A phenylalanine on a strand of the U6 snRNA-associated Sm-like protein LSm6 lies at the heart of this site, where all three CDR loops of a nanobody meet it.

Target sequence: MSLRKQTPSDFLKQIIGRPVVVKLNSGVDYRGVLACLDGYMNIALEQTEEYVNGQLKNKYGDAFIRGNNVLYISTQKRRM

Starting nanobody: QVQLVESGGGLVQAGGSLRLSCAASESTSSIDTMGWFRQAPGPEREFVATIIWSDGSTYYRNSVKGRFTISRDNAKNTVYLQMNNMKPEDTAVYYCAAARRLRGSPPAPFIYWGQGTQVTVSS

Predicted starting complex, target first:
Amino acid sequence: MSLRKQTPSDFLKQIIGRPVVVKLNSGVDYRGVLACLDGYMNIALEQTEEYVNGQLKNKYGDAFIRGNNVLYISTQKRRM
Amino acid sequence: QVQLVESGGGLVQAGGSLRLSCAASESTSSIDTMGWFRQAPGPEREFVATIIWSDGSTYYRNSVKGRFTISRDNAKNTVYLQMNNMKPEDTAVYYCAAARRLRGSPPAPFIYWGQGTQVTVSS
Repeated sequence: MSLRKQTPSDFLKQIIGRPVVVKLNSGVDYRGVLACLDGYMNIALEQTEEYVNGQLKNKYGDAFIRGNNVLYISTQKRRM
Repeated sequence: QVQLVESGGGLVQAGGSLRLSCAASESTSSIDTMGWFRQAPGPEREFVATIIWSDGSTYYRNSVKGRFTISRDNAKNTVYLQMNNMKPEDTAVYYCAAARRLRGSPPAPFIYWGQGTQVTVSS
């Protein structure tokens, strides 16, 4: 028995399978469903959309993003 | 252009195992990662697993971790998907896919696709 403790690793596990925004060092955003994320920010996204200055520029479908390009990952607001 | 050919699909009992193979017809030197997607009867194709060609790192959809293993044979330009403890929800057409590294483009989109191989898990 232990007190519940939330680590950074626990947070990352909670966002797998959820809609996310991946911000790259270039300033470009990718939106999609997070399929895989590791501790070096390597990312597999489903239904990937590229946004530049708030505008949808490309749809890549399924894509892999190397972690060295990633500035941060955040969740999208759910729509229900 | 890289052509991908899957094999090894079929019917398997729940709890059973199946191994898929995907051979690339040409050199994989421009390939960033190769992996597997699946599409069940219904709306969307989903990511299953991928392996990074340069260093062998593997990534899995959460629902298959611990049950599925992706591996590669560089000499044969082939990736494998070992599927263990299979469940009825694993029933789908499985597609091999390869992501090409594009100059100046940080995402590696999966642009090469096989024709798919049916996997059916009977309950």

That residue is the target's F64, with numbering sequential along each chain rather than by an antibody scheme. Every structure and effect on binding here is a computed prediction, not a measurement. Each candidate mutates the baseline, the best nanobody so far.

## Candidate 1

Q: In CDR3, P107 rests against target Y30 and Y60. Does P107→E damage the interface?

A: Yes, predicted binding suffers badly. No reliable pose emerges, perhaps because a charge is costly to bury between aromatic rings.

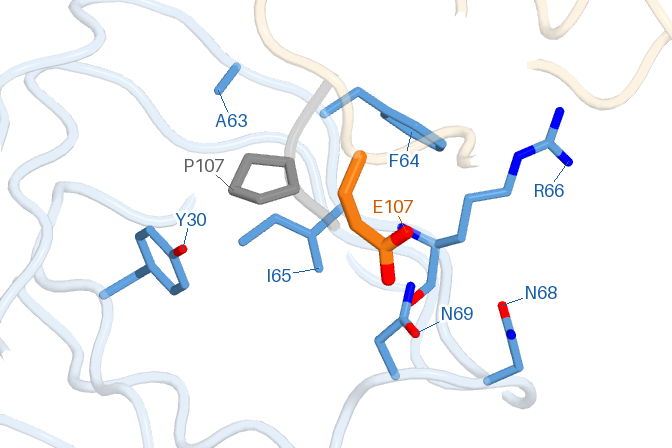
P107→E overlaid on the earlier pose, with the old side chain gray, the new one orange and target residues, including Y30 and I65, blue. The close-ups each come from a single predicted structure, whose polar contacts are dashed; the text goes by what most predictions agree on, which may be fewer bonds.

## Candidate 2

Q: What is the binding outcome of P107→D, beside those same tyrosines?

A: A predicted reduction, again without a dependable pose. Both acids seem ill suited to this largely nonpolar spot.

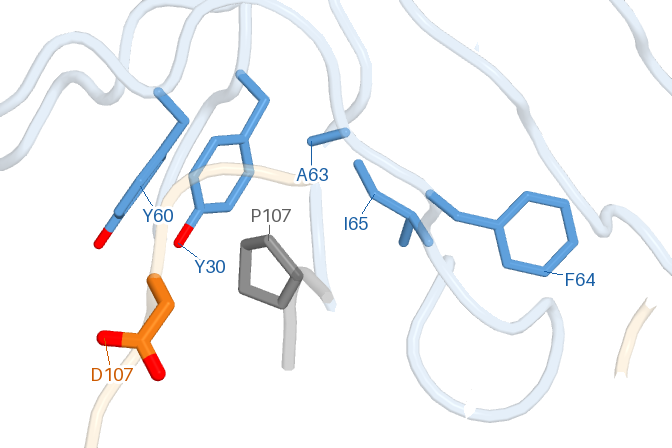
P107→D overlaid on the earlier pose, near target Y30 and Y60.

## Candidate 3

Q: Y59 in CDR2 touches target C36 and F64 and hydrogen-bonds to D38 and N42. Is Y59→T predicted to improve on the baseline?

A: Yes, and it is carried forward. Threonine keeps C36 and the D38 bond, trading N42 and F64 for target L37. Binder I52 and S54 now reach target R66, and binder L102 meets target Y60, though framework F47 loses its backbone bond to target E46. The smaller side chain may let the nanobody settle differently.

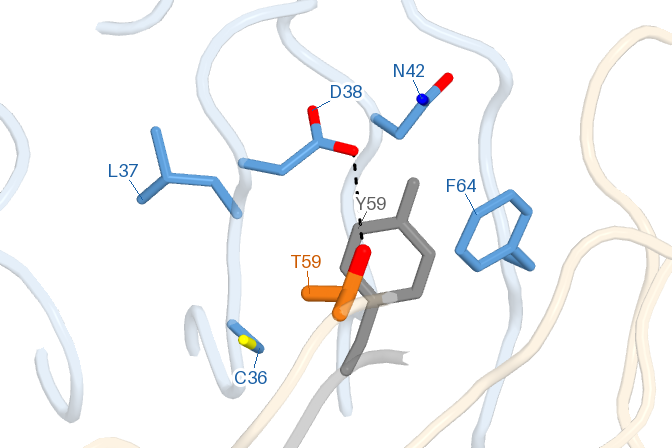
Y59→T with target C36, L37, D38, N42 and F64.

## Candidate 4

Q: A108 in CDR3 forms a backbone hydrogen bond with target F64. Does A108→L harm the interface?

A: Yes, modelled binding suffers. Leucine keeps the bond and leans on F64, but binder S54 and L102 lose their new contacts. Extra bulk here may shift the fit elsewhere.

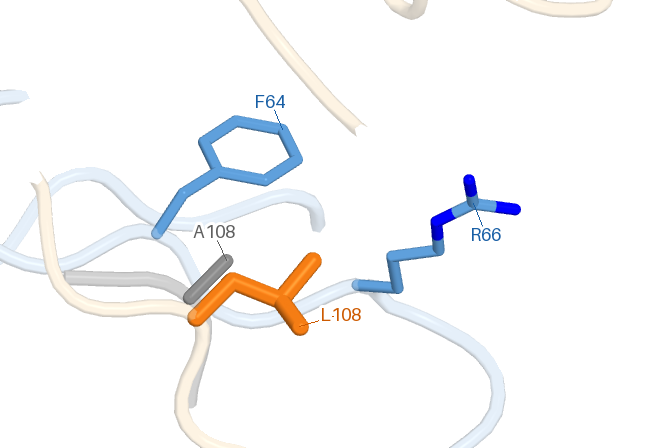
A108→L beside target F64 and R66.

## Candidate 5

Q: S105 in CDR3 only grazes target Y30, E50 and Y60. What does S105→M do to binding?

A: It is predicted to weaken it. Methionine gains packing against Y60, so the contacts alone do not explain the decline.

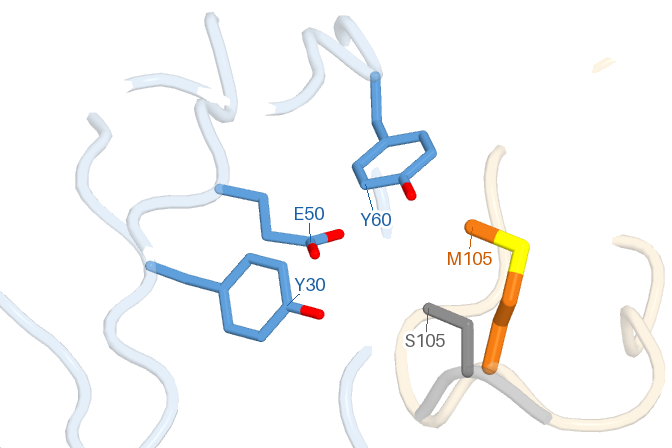
S105→M near target Y30, E50 and Y60.

## Candidate 6

Q: P107 still lies against target Y30 and Y60. Is P107→L expected to beat the baseline?

A: Yes, and it becomes the new baseline. Leucine keeps both tyrosines and adds target T48, A63 and I65, while binder S105 gains a hydrogen bond to Y30. The branched, nonpolar side chain probably fills a pocket that proline only partly occupies.

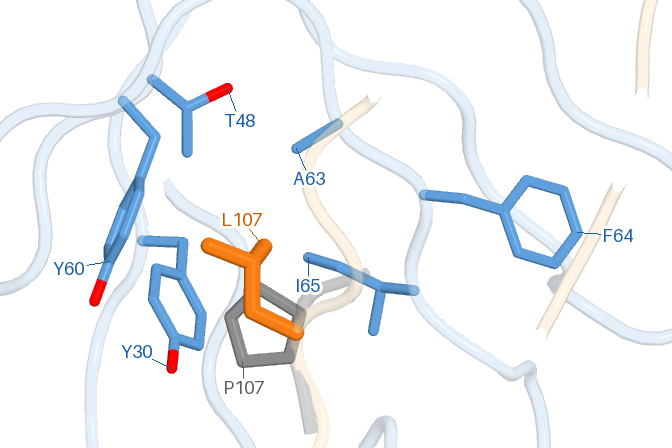
P107→L among target Y30, T48, Y60, A63 and I65.

## Candidate 7

Q: L107 now occupies that pocket, reaching target A63 and I65. Does L107→Y damage the interface?

A: Yes, predicted binding falls sharply, leaving no trustworthy pose. The rigid, hydroxyl-tipped ring may be too large or too polar for the space.

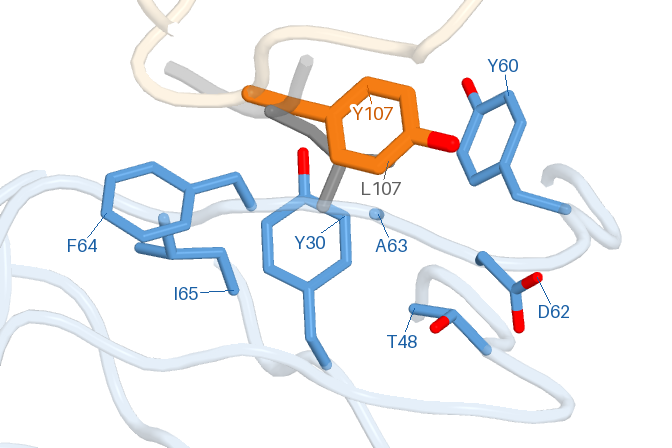
L107→Y with target Y30, T48, Y60 and I65.

## Candidate 8

Q: L102 and P109 in CDR3 both press against target Y60. What follows from L102→V together with P109→I?

A: A large predicted reduction in binding, with no reliable pose. Valine may fall short of Y60, or the loop may need proline's rigidity, but neither mutation is tested alone.

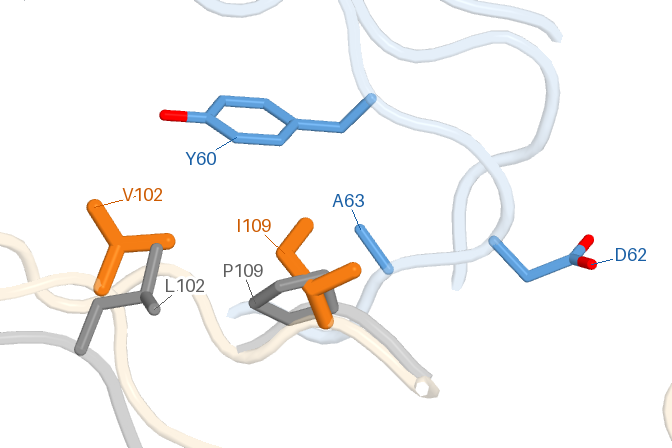
L102→V and P109→I near target Y60, D62 and A63.

## Candidate 9

Q: L107 fills its pocket, while F110 in CDR3 lies along target D62, A63 and F64, bonding to the D62 backbone. Is L107→T with F110→Y a predicted improvement?

A: No, a step backward. Y110 keeps the same contacts, while T107 hydrogen-bonds to target Y30 but loses T48 and A63. An emptier pocket is a plausible cause, though the two effects cannot be separated.

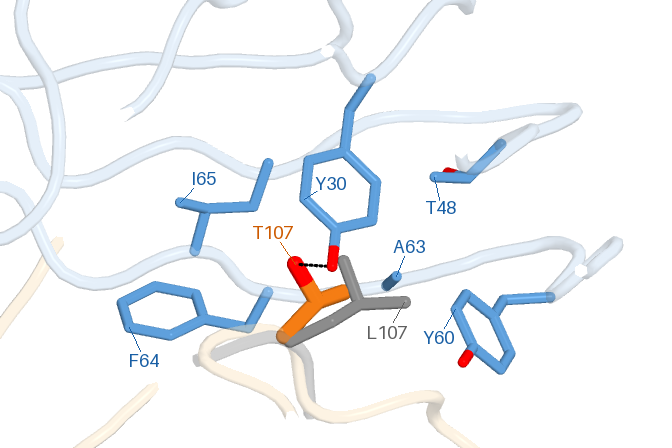
L107→T among target Y30, T48, Y60, A63 and I65.

## Candidate 10

Q: S54 in CDR2 hydrogen-bonds to target R66. Does S54→R hurt the interface?

A: Yes, binding is expected to suffer. The hydrogen bond gives way to two neighbouring positive charges, which probably repel.

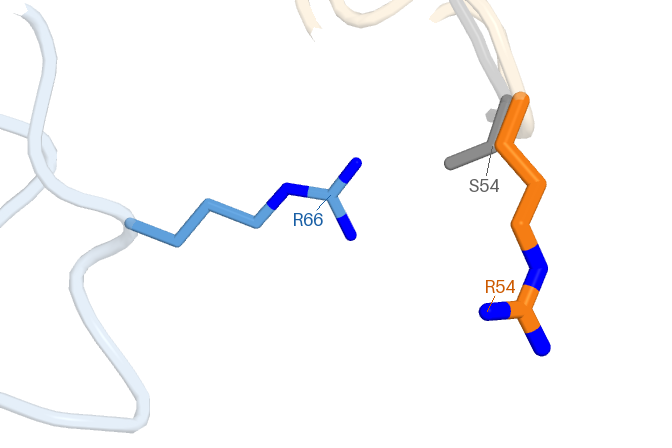
S54→R beside target R66.

## Candidate 11

Q: D32 in CDR1 forms a salt bridge with target R66, and F110 lines the target from D62 to F64. What is the outcome of D32→L with F110→W?

A: A reduction in predicted binding. Tryptophan keeps the old contacts and leucine touches F64 and R66, but the salt bridge and binder S54's hydrogen bond disappear. Depriving R66 of polar partners may contribute, as may the larger ring.

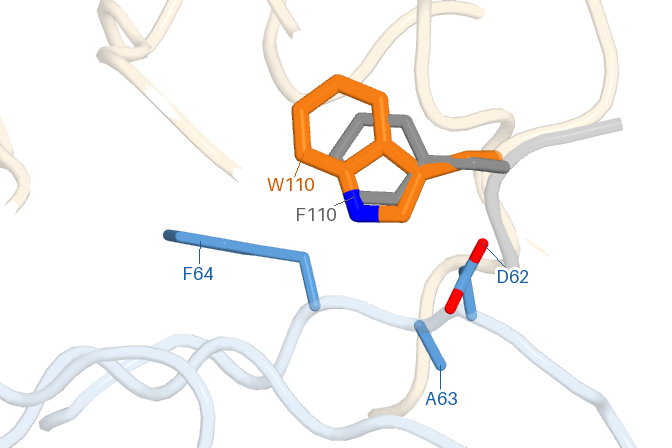
F110→W with target D62, A63 and F64.

## Candidate 12

Q: I52 in CDR2 sits against target F64 and R66. Is I52→T predicted to improve on the baseline?

A: No, it is a setback. Threonine touches only R66, and binder T59 loses its bond to target D38. Isoleucine's nonpolar reach probably helps cover F64.

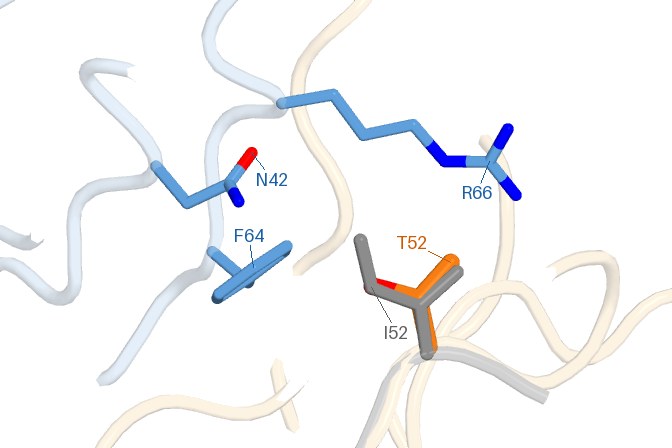
I52→T near target N42, F64 and R66.

## Candidate 13

Q: S105 now hydrogen-bonds to target Y30. Does S105→F damage the interface?

A: Yes, computed binding suffers. Phenylalanine finds no lasting contact, binder T59 loses its bond to target D38, and binder L102 leaves target Y60. Taken with methionine, this suggests that the position prefers something small and polar.

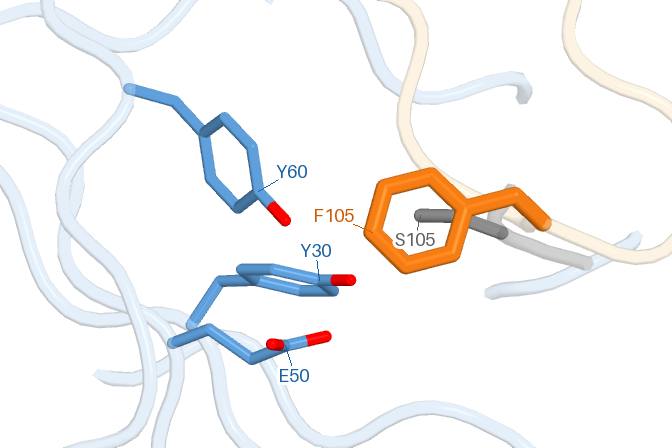
S105→F near target Y30, E50 and Y60.

## Candidate 14

Q: F110 contacts target D62, A63 and F64. What does F110→W do on its own?

A: It greatly reduces predicted binding, and no dependable pose results. The larger ring may fit poorly, although it keeps its contacts when paired with D32→L. Why that pair fares less badly is unclear.

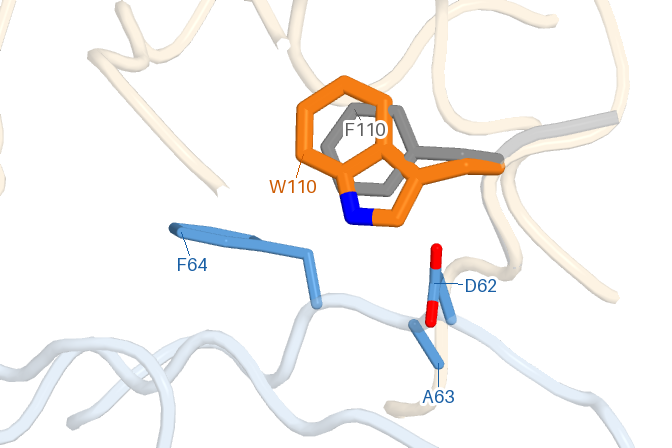
F110→W beside target D62, A63 and F64.

## Candidate 15

Q: P106 in CDR3 touches target L24 and N69. Is P106→A expected to improve on the baseline?

A: Yes, and it is kept. Alanine retains only N69, so the contacts do not explain the gain. Removing proline's backbone constraint may let the loop sit more comfortably.

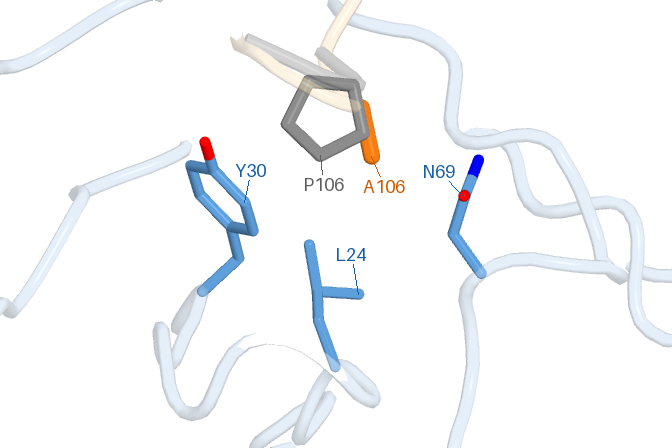
P106→A with target L24, Y30 and N69.

## Candidate 16

Q: D32 pairs with target R66, while T58 in CDR2 just brushes target D38. Does D32→E with T58→R harm the interface?

A: No, predicted binding benefits, and both mutations stay. E32 keeps the salt bridge and packs against target F64 and R66, while R58 remains peripheral. Binder D55 gains a salt bridge to R66, binder R101 no longer holds its positive charge near it, and binder A108 packs against F64. Framework F47 loses target A35. Better charge pairing around R66 may explain the gain, though neither mutation can be credited alone.

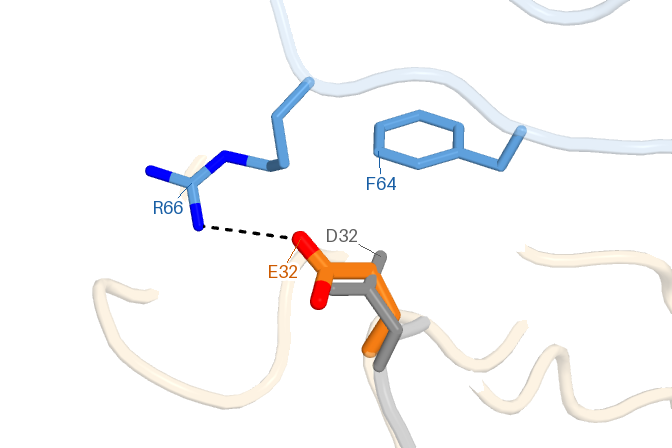
D32→E beside target F64 and R66.

## What this target wants

Candidate 16 is the best overall, carrying D32→E, T58→R, Y59→T, P106→A and P107→L. It is predicted to be far better than the start, with a confidently modelled interface.

Final nanobody: QVQLVESGGGLVQAGGSLRLSCAASESTSSIETMGWFRQAPGPEREFVATIIWSDGSRTYRNSVKGRFTISRDNAKNTVYLQMNNMKPEDTAVYYCAAARRLRGSALAPFIYWGQGTQVTVSS

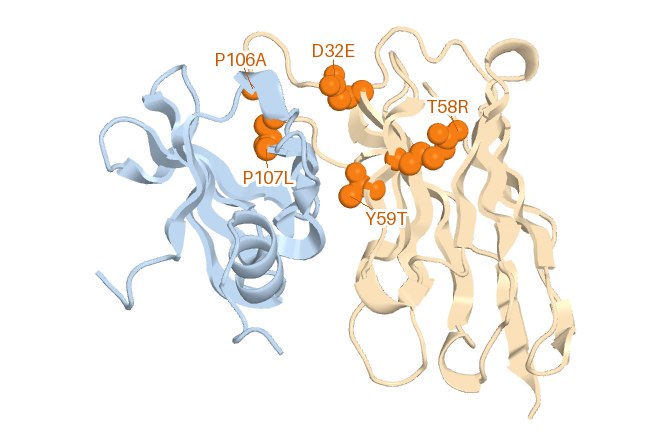
The final complex, with the target pale blue, the binder pale orange and side chains that differ from the start as orange spheres.

The predictions favor a medium-sized nonpolar side chain, leucine, at binder position 107, filling the pocket of target Y30, T48, Y60, A63 and I65. Beside it they favor small residues, S105 and A106. Binder A108 and F110 bond to the target's backbone, while L102 and P109 cover target Y60.

Around target F64 and R66, they favor nonpolar packing from binder I52, acids at 32 and 55, and a hydrogen-bonding serine at 54. Compact T59 bonds to target D38, and framework R45 keeps its salt bridge to target D62.

They disfavor acids or tyrosine at 107, positive charge near target R66, a smaller polar residue at 52, and added bulk at 105, 108 or 110.